The target is an antibiotic biosynthesis monooxygenase family protein from Actinomycetes.

Target sequence: MGVDVYTVIANYRAAPGRGEDVAVALKPHIRATRDEPGCVGFTVNRSIEDPDVFALYEEYLDKAAFKSHVDSAHYQKYVIGEVRPLLRERSVSFYRTVEP

Starting minibinder: QAELSREERIRRRFLRVFRRQIRRFAERNGLSPEALQKLEQQTDAYAAAYVETYLKGQKTGGSPYELMLALIRMALRAAGFPVKN

In silico complex, binder last:
Amino acid sequence: MGVDVYTVIANYRAAPGRGEDVAVALKPHIRATRDEPGCVGFTVNRSIEDPDVFALYEEYLDKAAFKSHVDSAHYQKYVIGEVRPLLRERSVSFYRTVEP
Amino acid sequence: QAELSREERIRRRFLRVFRRQIRRFAERNGLSPEALQKLEQQTDAYAAAYVETYLKGQKTGGSPYELMLALIRMALRAAGFPVKN
Repeated sequence: MGVDVYTVIANYRAAPGRGEDVAVALKPHIRATRDEPGCVGFTVNRSIEDPDVFALYEEYLDKAAFKSHVDSAHYQKYVIGEVRPLLRERSVSFYRTVEP
Repeated sequence: QAELSREERIRRRFLRVFRRQIRRFAERNGLSPEALQKLEQQTDAYAAAYVETYLKGQKTGGSPYELMLALIRMALRAAGFPVKN
């Protein structure tokens, strides 16, 4: 509460032509993530230039909230079980807000 | 327009998350629109007071996430719902 949000930026590149399958699998995950008591915001963005590419902007109350997200049933079901097999590349990185 | 202080920004963000959780609870429990409105009024008042206590005095090792979980539970109980984490 007295700290800046725990920011996560994820970039996904689906296998060629599999972007729509990724988008479909991500929809229930978006809803479930936004319902987490530790989630401040969760936005999935699809690249205008390449429909197989996504940028995820995520904000959590703290690192423990992010850990809870990763440990959740919906993360296991949708991210691990459905999305990751469709990805050719993925990256995840962590940030703090520069100006509060 | 008043500048949003860091404290005010934190307060607004925390309460926004809290209110979303209350609406989620109401959905899962099938509350009527009237029941939801009353629940929101009761829990908002509780949460606002509690958050002020936290912001004024607590630089604890406590987690904002753990605080949110505790606050949701306490506010719903104060509004008459037997909830468990």

All structures here are predicted, and each effect on binding is computed from the modelled interface rather than measured.

## Variant 1

With leucine in place of Arg20, tyrosine in place of Gln21 and glutamate in place of Tyr65, the binder is predicted to bind far worse than the reference (the best design so far, here the start). Arg20 and Gln21 normally hydrogen-bond to the target backbone around Asp35, while Tyr65 lies against target Pro37, Gly38, Ala64, Ala65 and Ser68. The variant cannot be placed reliably, so its contacts are unknown.

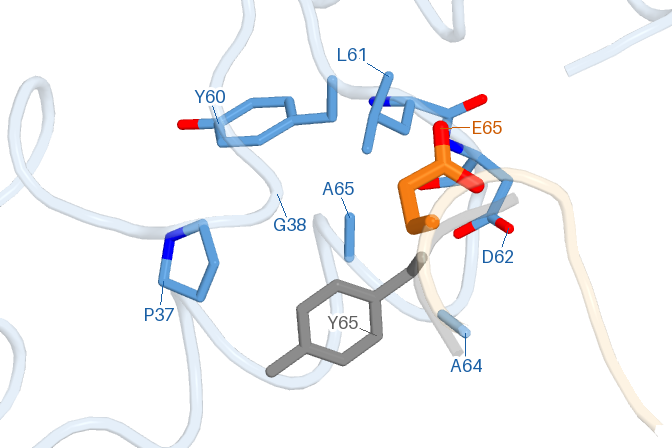
Glutamate (orange) in place of Tyr65 (gray), overlaid on the reference pose near target Pro37, Asp62 and Ala65 (blue). Throughout, dashed lines are the polar contacts of just the one model drawn; the text goes by what most predictions agree on, which may be fewer bonds.

## Variant 2

Glutamate in place of Arg16, phenylalanine in place of Arg24 and lysine in place of Tyr65 are computed to be strongly unfavorable. No dependable pose emerges. The substitutions remove Arg16's hydrogen bond to the target Val40 backbone, Arg24's salt bridge with target Asp35 and the tyrosine ring, any of which could matter.

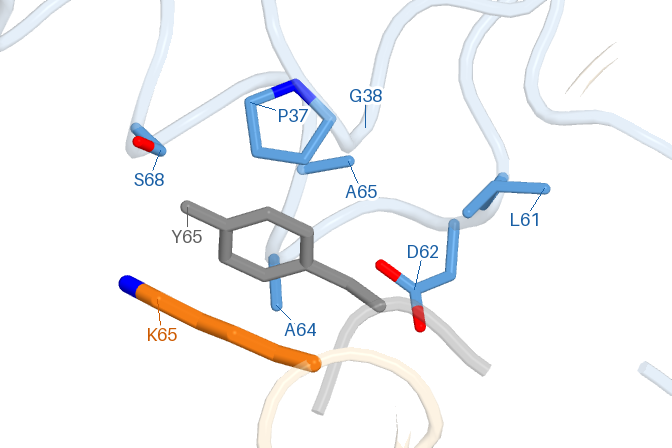
Lysine in place of Tyr65, overlaid on the reference pose near target Pro37 and Ser68.

## Variant 3

Tyrosine in place of Arg6, asparagine in place of Gln21 and valine in place of Thr43 leave predicted binding about unchanged, and are not kept. Tyr6 trades a hydrogen bond to target Gly2 for one to Asp4, and Val43 makes no steady contact. Asn21 hydrogen-bonds to the target Pro37 backbone, suggesting that a shorter amide can do glutamine's job.

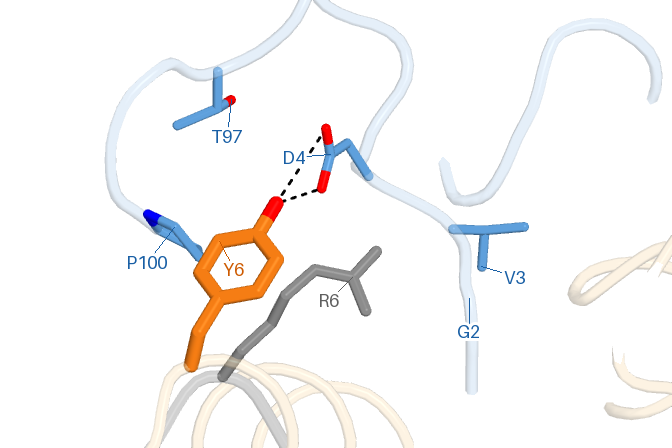
Tyrosine in place of Arg6, with target Gly2, Asp4 and Pro100.

## Variant 4

Phenylalanine in place of Ile10, leucine in place of Gln21 and glutamine in place of Leu67 are expected to hurt badly. The pose is uncertain. Of the original residues, only Gln21 steadily touches the target, through hydrogen bonds that leucine cannot make, though the other substitutions might disturb the binder's fold.

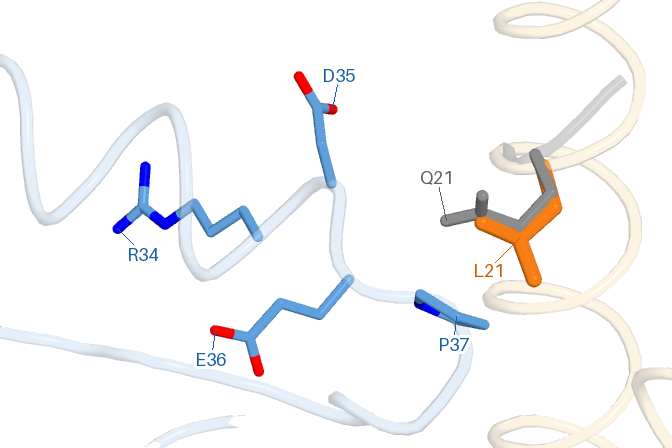
Leucine in place of Gln21, with target Asp35, Glu36 and Pro37.

## Variant 5

For aspartate in place of Gln21, phenylalanine in place of Leu55 and leucine in place of Tyr65, the predicted effect is strongly negative. Asp21 loses the backbone hydrogen bonds, and Phe55 has no steady partner. Leu65 still meets target Ala64 and Ala65 but not Pro37, Gly38 or Ser68, so it seems too small for this surface.

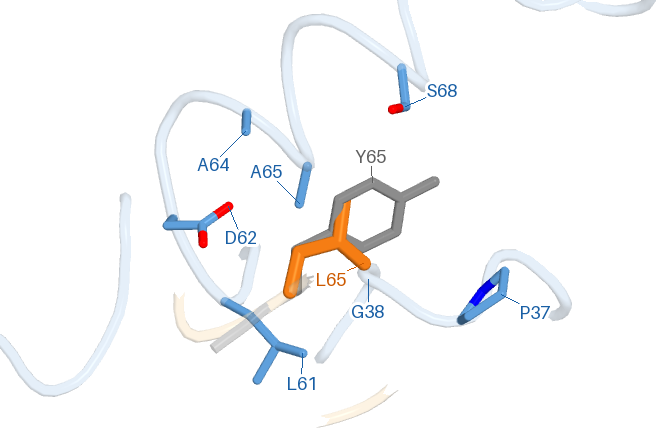
Leucine in place of Tyr65, with target Pro37, Ala64 and Ala65.

## Variant 6

A binder with isoleucine in place of Arg6, methionine in place of Glu27 and aspartate in place of Pro64 is predicted to bind much worse. Ile6 loses the hydrogen bond to target Gly2, and Met27 gains nothing. Asp64 sits close to target Asp62, where the two negative charges probably repel.

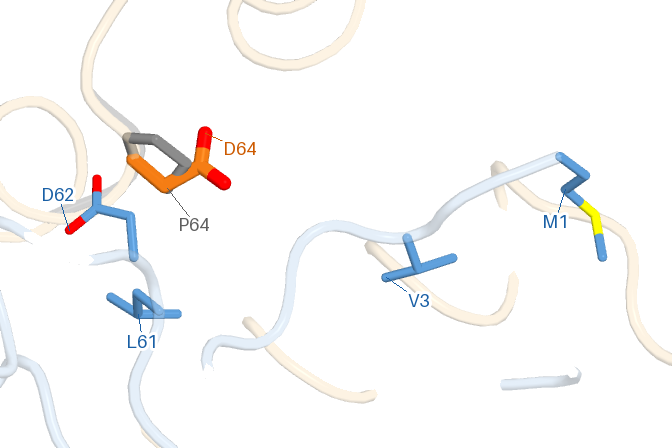
Aspartate in place of Pro64, with target Leu61 and Asp62.

## Variant 7

Tryptophan in place of Arg6, glutamine in place of Ile10 and methionine in place of Tyr54 are computed to be unfavorable. Position 6 shifts from target Gly2 to Pro100, which Gln10 also grazes, and Met54 newly engages target Val3. Contacts are mostly gained, so they do not explain the result.

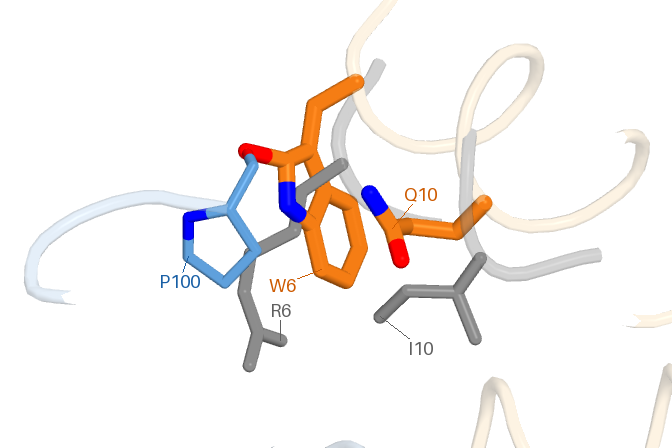
Tryptophan in place of Arg6 and glutamine in place of Ile10 near target Pro100, with the old binder overlaid on the new pose.

## Variant 8

Serine in place of Tyr65, alanine in place of Met68 and phenylalanine in place of Leu69 are expected to hurt severely. All three original side chains reach from the binder's third helix to target Pro37. Reshaping this hydrophobic patch may be why no credible pose remains.

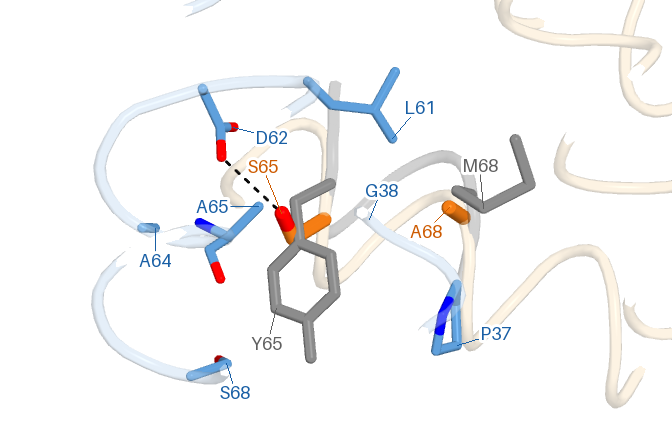
Serine in place of Tyr65 and alanine in place of Met68, with target Pro37 and Leu61.

## Variant 9

With aspartate in place of Phe14, glutamate in place of Arg20 and aspartate in place of Glu27, the predicted effect is sharply negative. Contacts at positions 14 and 27 hardly change, but Glu20 loses the hydrogen bonds to the backbone of target Arg34 and Cys39. That is a plausible cause, since backbone carbonyls need a donor and a carboxylate offers none.

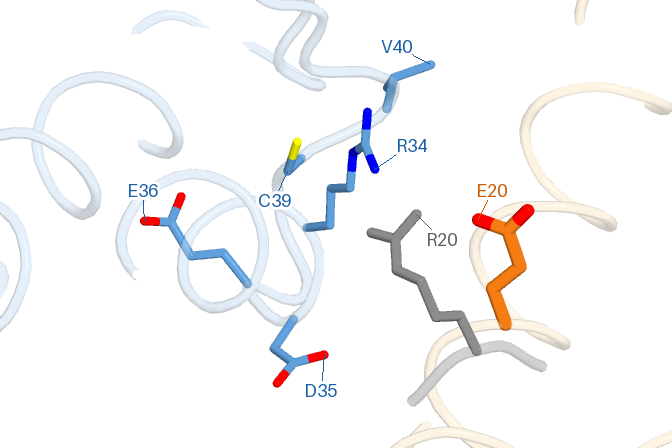
Glutamate in place of Arg20, with target Arg34 and Cys39.

## Variant 10

Isoleucine in place of Arg13, arginine in place of Gln21 and glutamate in place of Arg24 give a variant predicted to bind worse. Ile13 keeps target Val40 but loses Val5, and Arg21 does not reproduce glutamine's hydrogen bonds. Glu24 turns the salt bridge with target Asp35 into a likely repulsion.

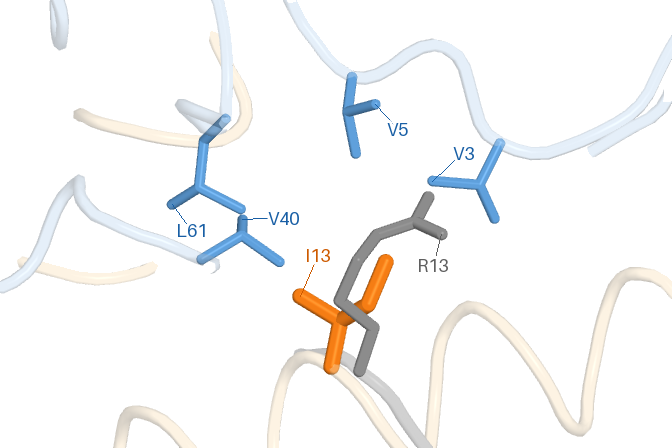
Isoleucine in place of Arg13, with target Val5 and Val40.

## Variant 11

Lysine in place of Arg6, serine in place of Arg20 and arginine in place of Gln21 are computed to be highly unfavorable. All three positions lose their hydrogen bonds to the target backbone, as does Arg16. Serine is presumably too short, and an arginine one position along does not compensate.

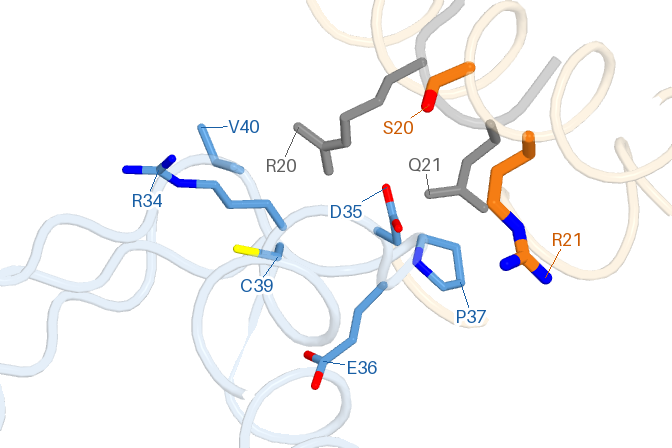
Arginine in place of Gln21 and serine in place of Arg20, with target Arg34, Pro37 and Cys39.

## Variant 12

Alanine in place of Arg13, tyrosine in place of Phe14 and phenylalanine in place of Tyr54 are expected to hurt greatly. Tyr14 and Phe54 gain packing against target Leu61 and Val3, respectively. Ala13, however, leaves target Val5 and only brushes Val40, which suggests that position 13 needs bulk.

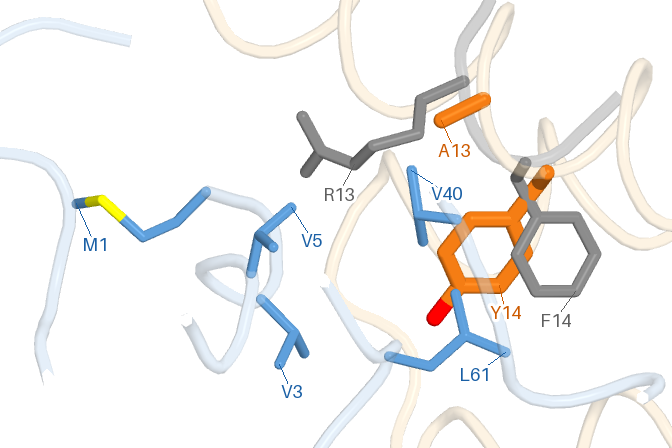
Alanine in place of Arg13 and tyrosine in place of Phe14, with target Val5, Val40 and Leu61.

## Variant 13

With methionine in place of Leu55, histidine in place of Ser63 and tryptophan in place of Tyr65, the design is predicted to bind far worse. Its placement is unreliable. Ser63 and Tyr65 normally hydrogen-bond to target Asp62 and Ser68, and larger replacements may not fit that geometry.

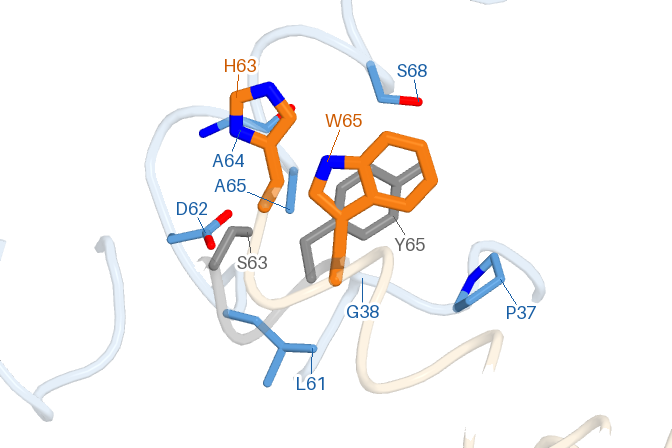
Tryptophan in place of Tyr65 and histidine in place of Ser63, with target Asp62 and Ser68.

## Variant 14

Isoleucine in place of Arg6, glutamine in place of Val17 and threonine in place of Gln21 have a strongly negative predicted effect. Gln17 exchanges packing against target Pro37 and Val40 for backbone hydrogen bonds to Arg34, Glu36 and Cys39. The binder's Arg20 loses its own bond to Cys39, hinting at competition, while Ile6 and Thr21 give up their predecessors' hydrogen bonds.

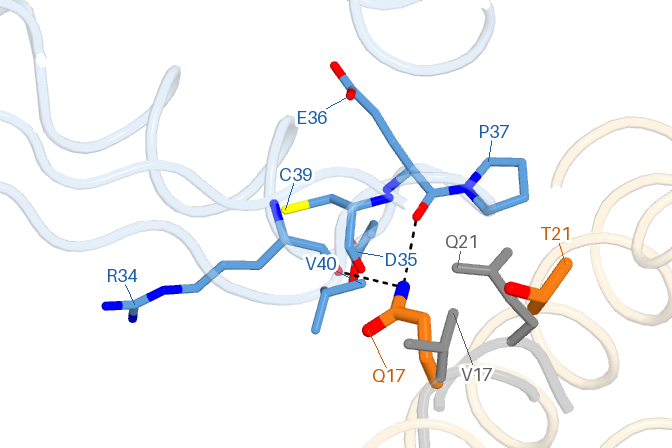
Glutamine in place of Val17 and threonine in place of Gln21, with target Arg34, Pro37 and Cys39.

## Variant 15

Arginine in place of Glu27, leucine in place of Val51 and phenylalanine in place of Tyr54 are computed to be favorable, and all three enter the new reference. None of the old residues has a steady target contact. Arg27 now forms a salt bridge with target Asp35, while Leu51 grazes target Met1 and Phe54 remains unengaged. The charge reversal is the likeliest contributor, though it is not tested alone.

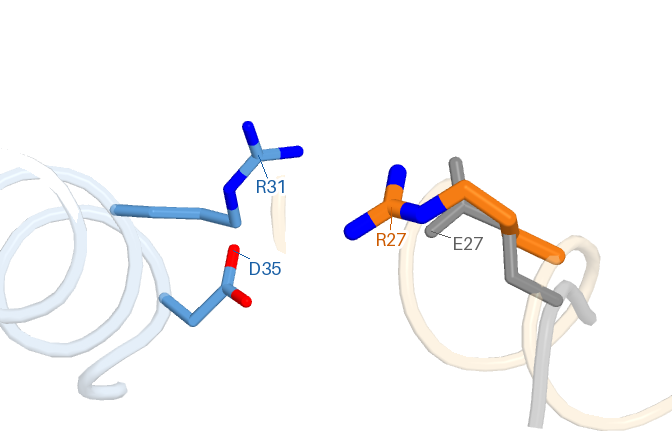
Arginine in place of Glu27, with target Arg31 and Asp35.

## Variant 16

Leucine in place of Arg13, leucine in place of Phe18 and arginine in place of Ala45 are expected to hurt, so the reference stands. Leu13 preserves the packing against target Val5 and Val40, while contacts elsewhere shift from target Met1 and Gly2 toward Val3. Positions 18 and 45 have no steady target contact before or after, so any cost there may arise within the binder.

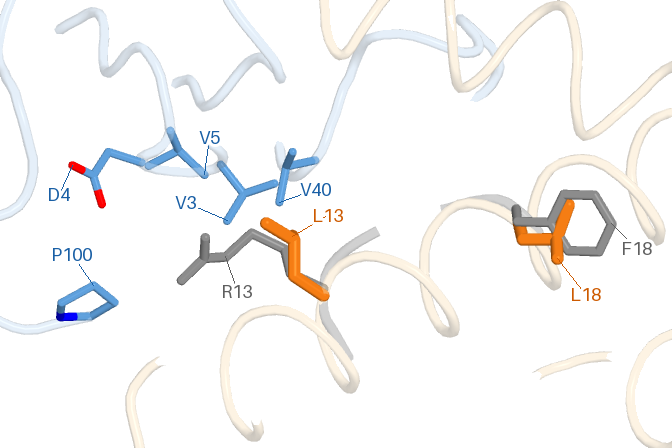
Leucines in place of Arg13 and Phe18, with target Val3, Val5 and Val40.

## Variant 17

For tyrosine in place of Gln21, lysine in place of Arg27 and phenylalanine in place of Leu51, the predicted effect is negative. Tyr21 rests on target Pro37 without glutamine's hydrogen bonds, Lys27 misses the salt bridge with target Asp35, and packing around target Met1 falls away. Any of these losses could contribute.

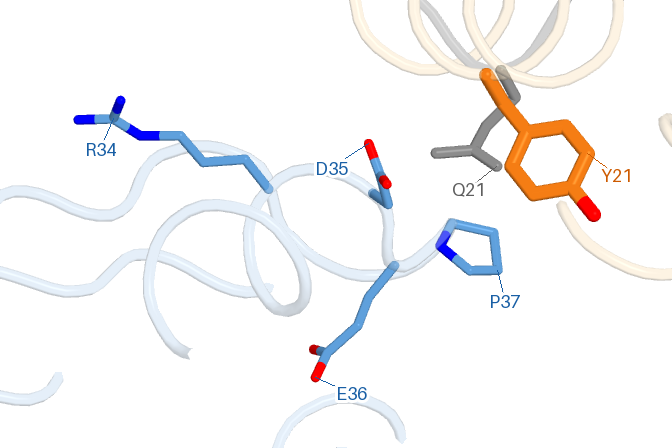
Tyrosine in place of Gln21, with target Asp35, Glu36 and Pro37.

## Variant 18

With methionine in place of Ile10, leucine in place of Arg13 and leucine in place of Pro64, the variant is predicted to bind better and becomes the reference. Where Ile10 touches target Met1 and Gly2, Met10 reaches Val3, Asp4, Val5 and Leu61. Leu13 keeps target Val40, and Leu64 meets target Val3 while its backbone hydrogen-bonds to Asp62. Fuller coverage of this largely hydrophobic patch probably explains the gain, but no single substitution can be credited.

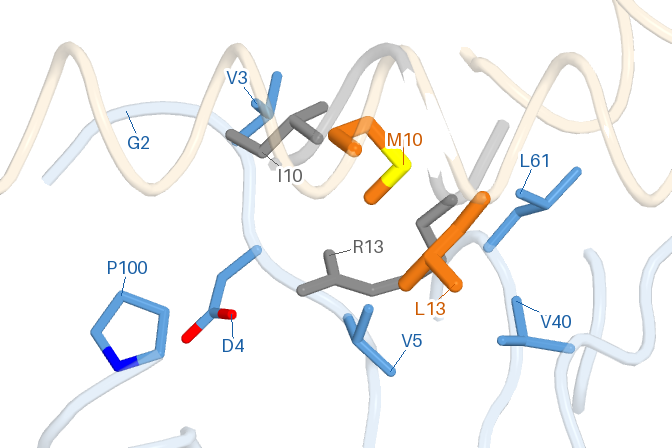
Methionine in place of Ile10 and leucine in place of Arg13, with target Val3, Val5, Val40 and Leu61.

## The resulting design

Variant 18 is the best design by prediction, carrying Met10, Leu13 and Leu64 together with Arg27, Leu51 and Phe54 from variant 15.

Final sequence: QAELSREERMRRLFLRVFRRQIRRFARRNGLSPEALQKLEQQTDAYAAAYLETFLKGQKTGGSLYELMLALIRMALRAAGFPVKN

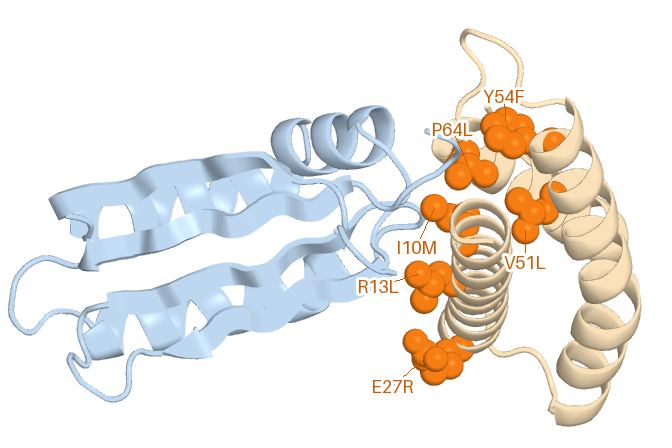
The final complex, with the target pale blue, the binder pale orange and side chains that differ from the start as orange spheres.

## What this target wants

Because substitutions always come in groups, preferences at single positions are inferences. On the binder's first helix, the predictions favor hydrogen-bond donors facing the target backbone from Arg34 to Val40: arginine at 16 and 20, and an amide at 21. They also favor positive charge near target Asp35, supplied by Arg24 and perhaps Arg27, whose salt bridge is not among the final model's contacts.

Around target Pro37, they favor keeping the binder's Val17, Met68, Leu69 and especially Tyr65, with Ser63 nearby to hydrogen-bond to target Asp62. The target patch of Val3, Val5, Val40 and Leu61 suits substantial nonpolar side chains, such as methionine at binder position 10 and leucine at 13 and 64.

The predictions argue against acidic residues at binder positions 20, 21, 24 and 64, a very small residue at 13, a polar one at 17, and any tested replacement for Tyr65.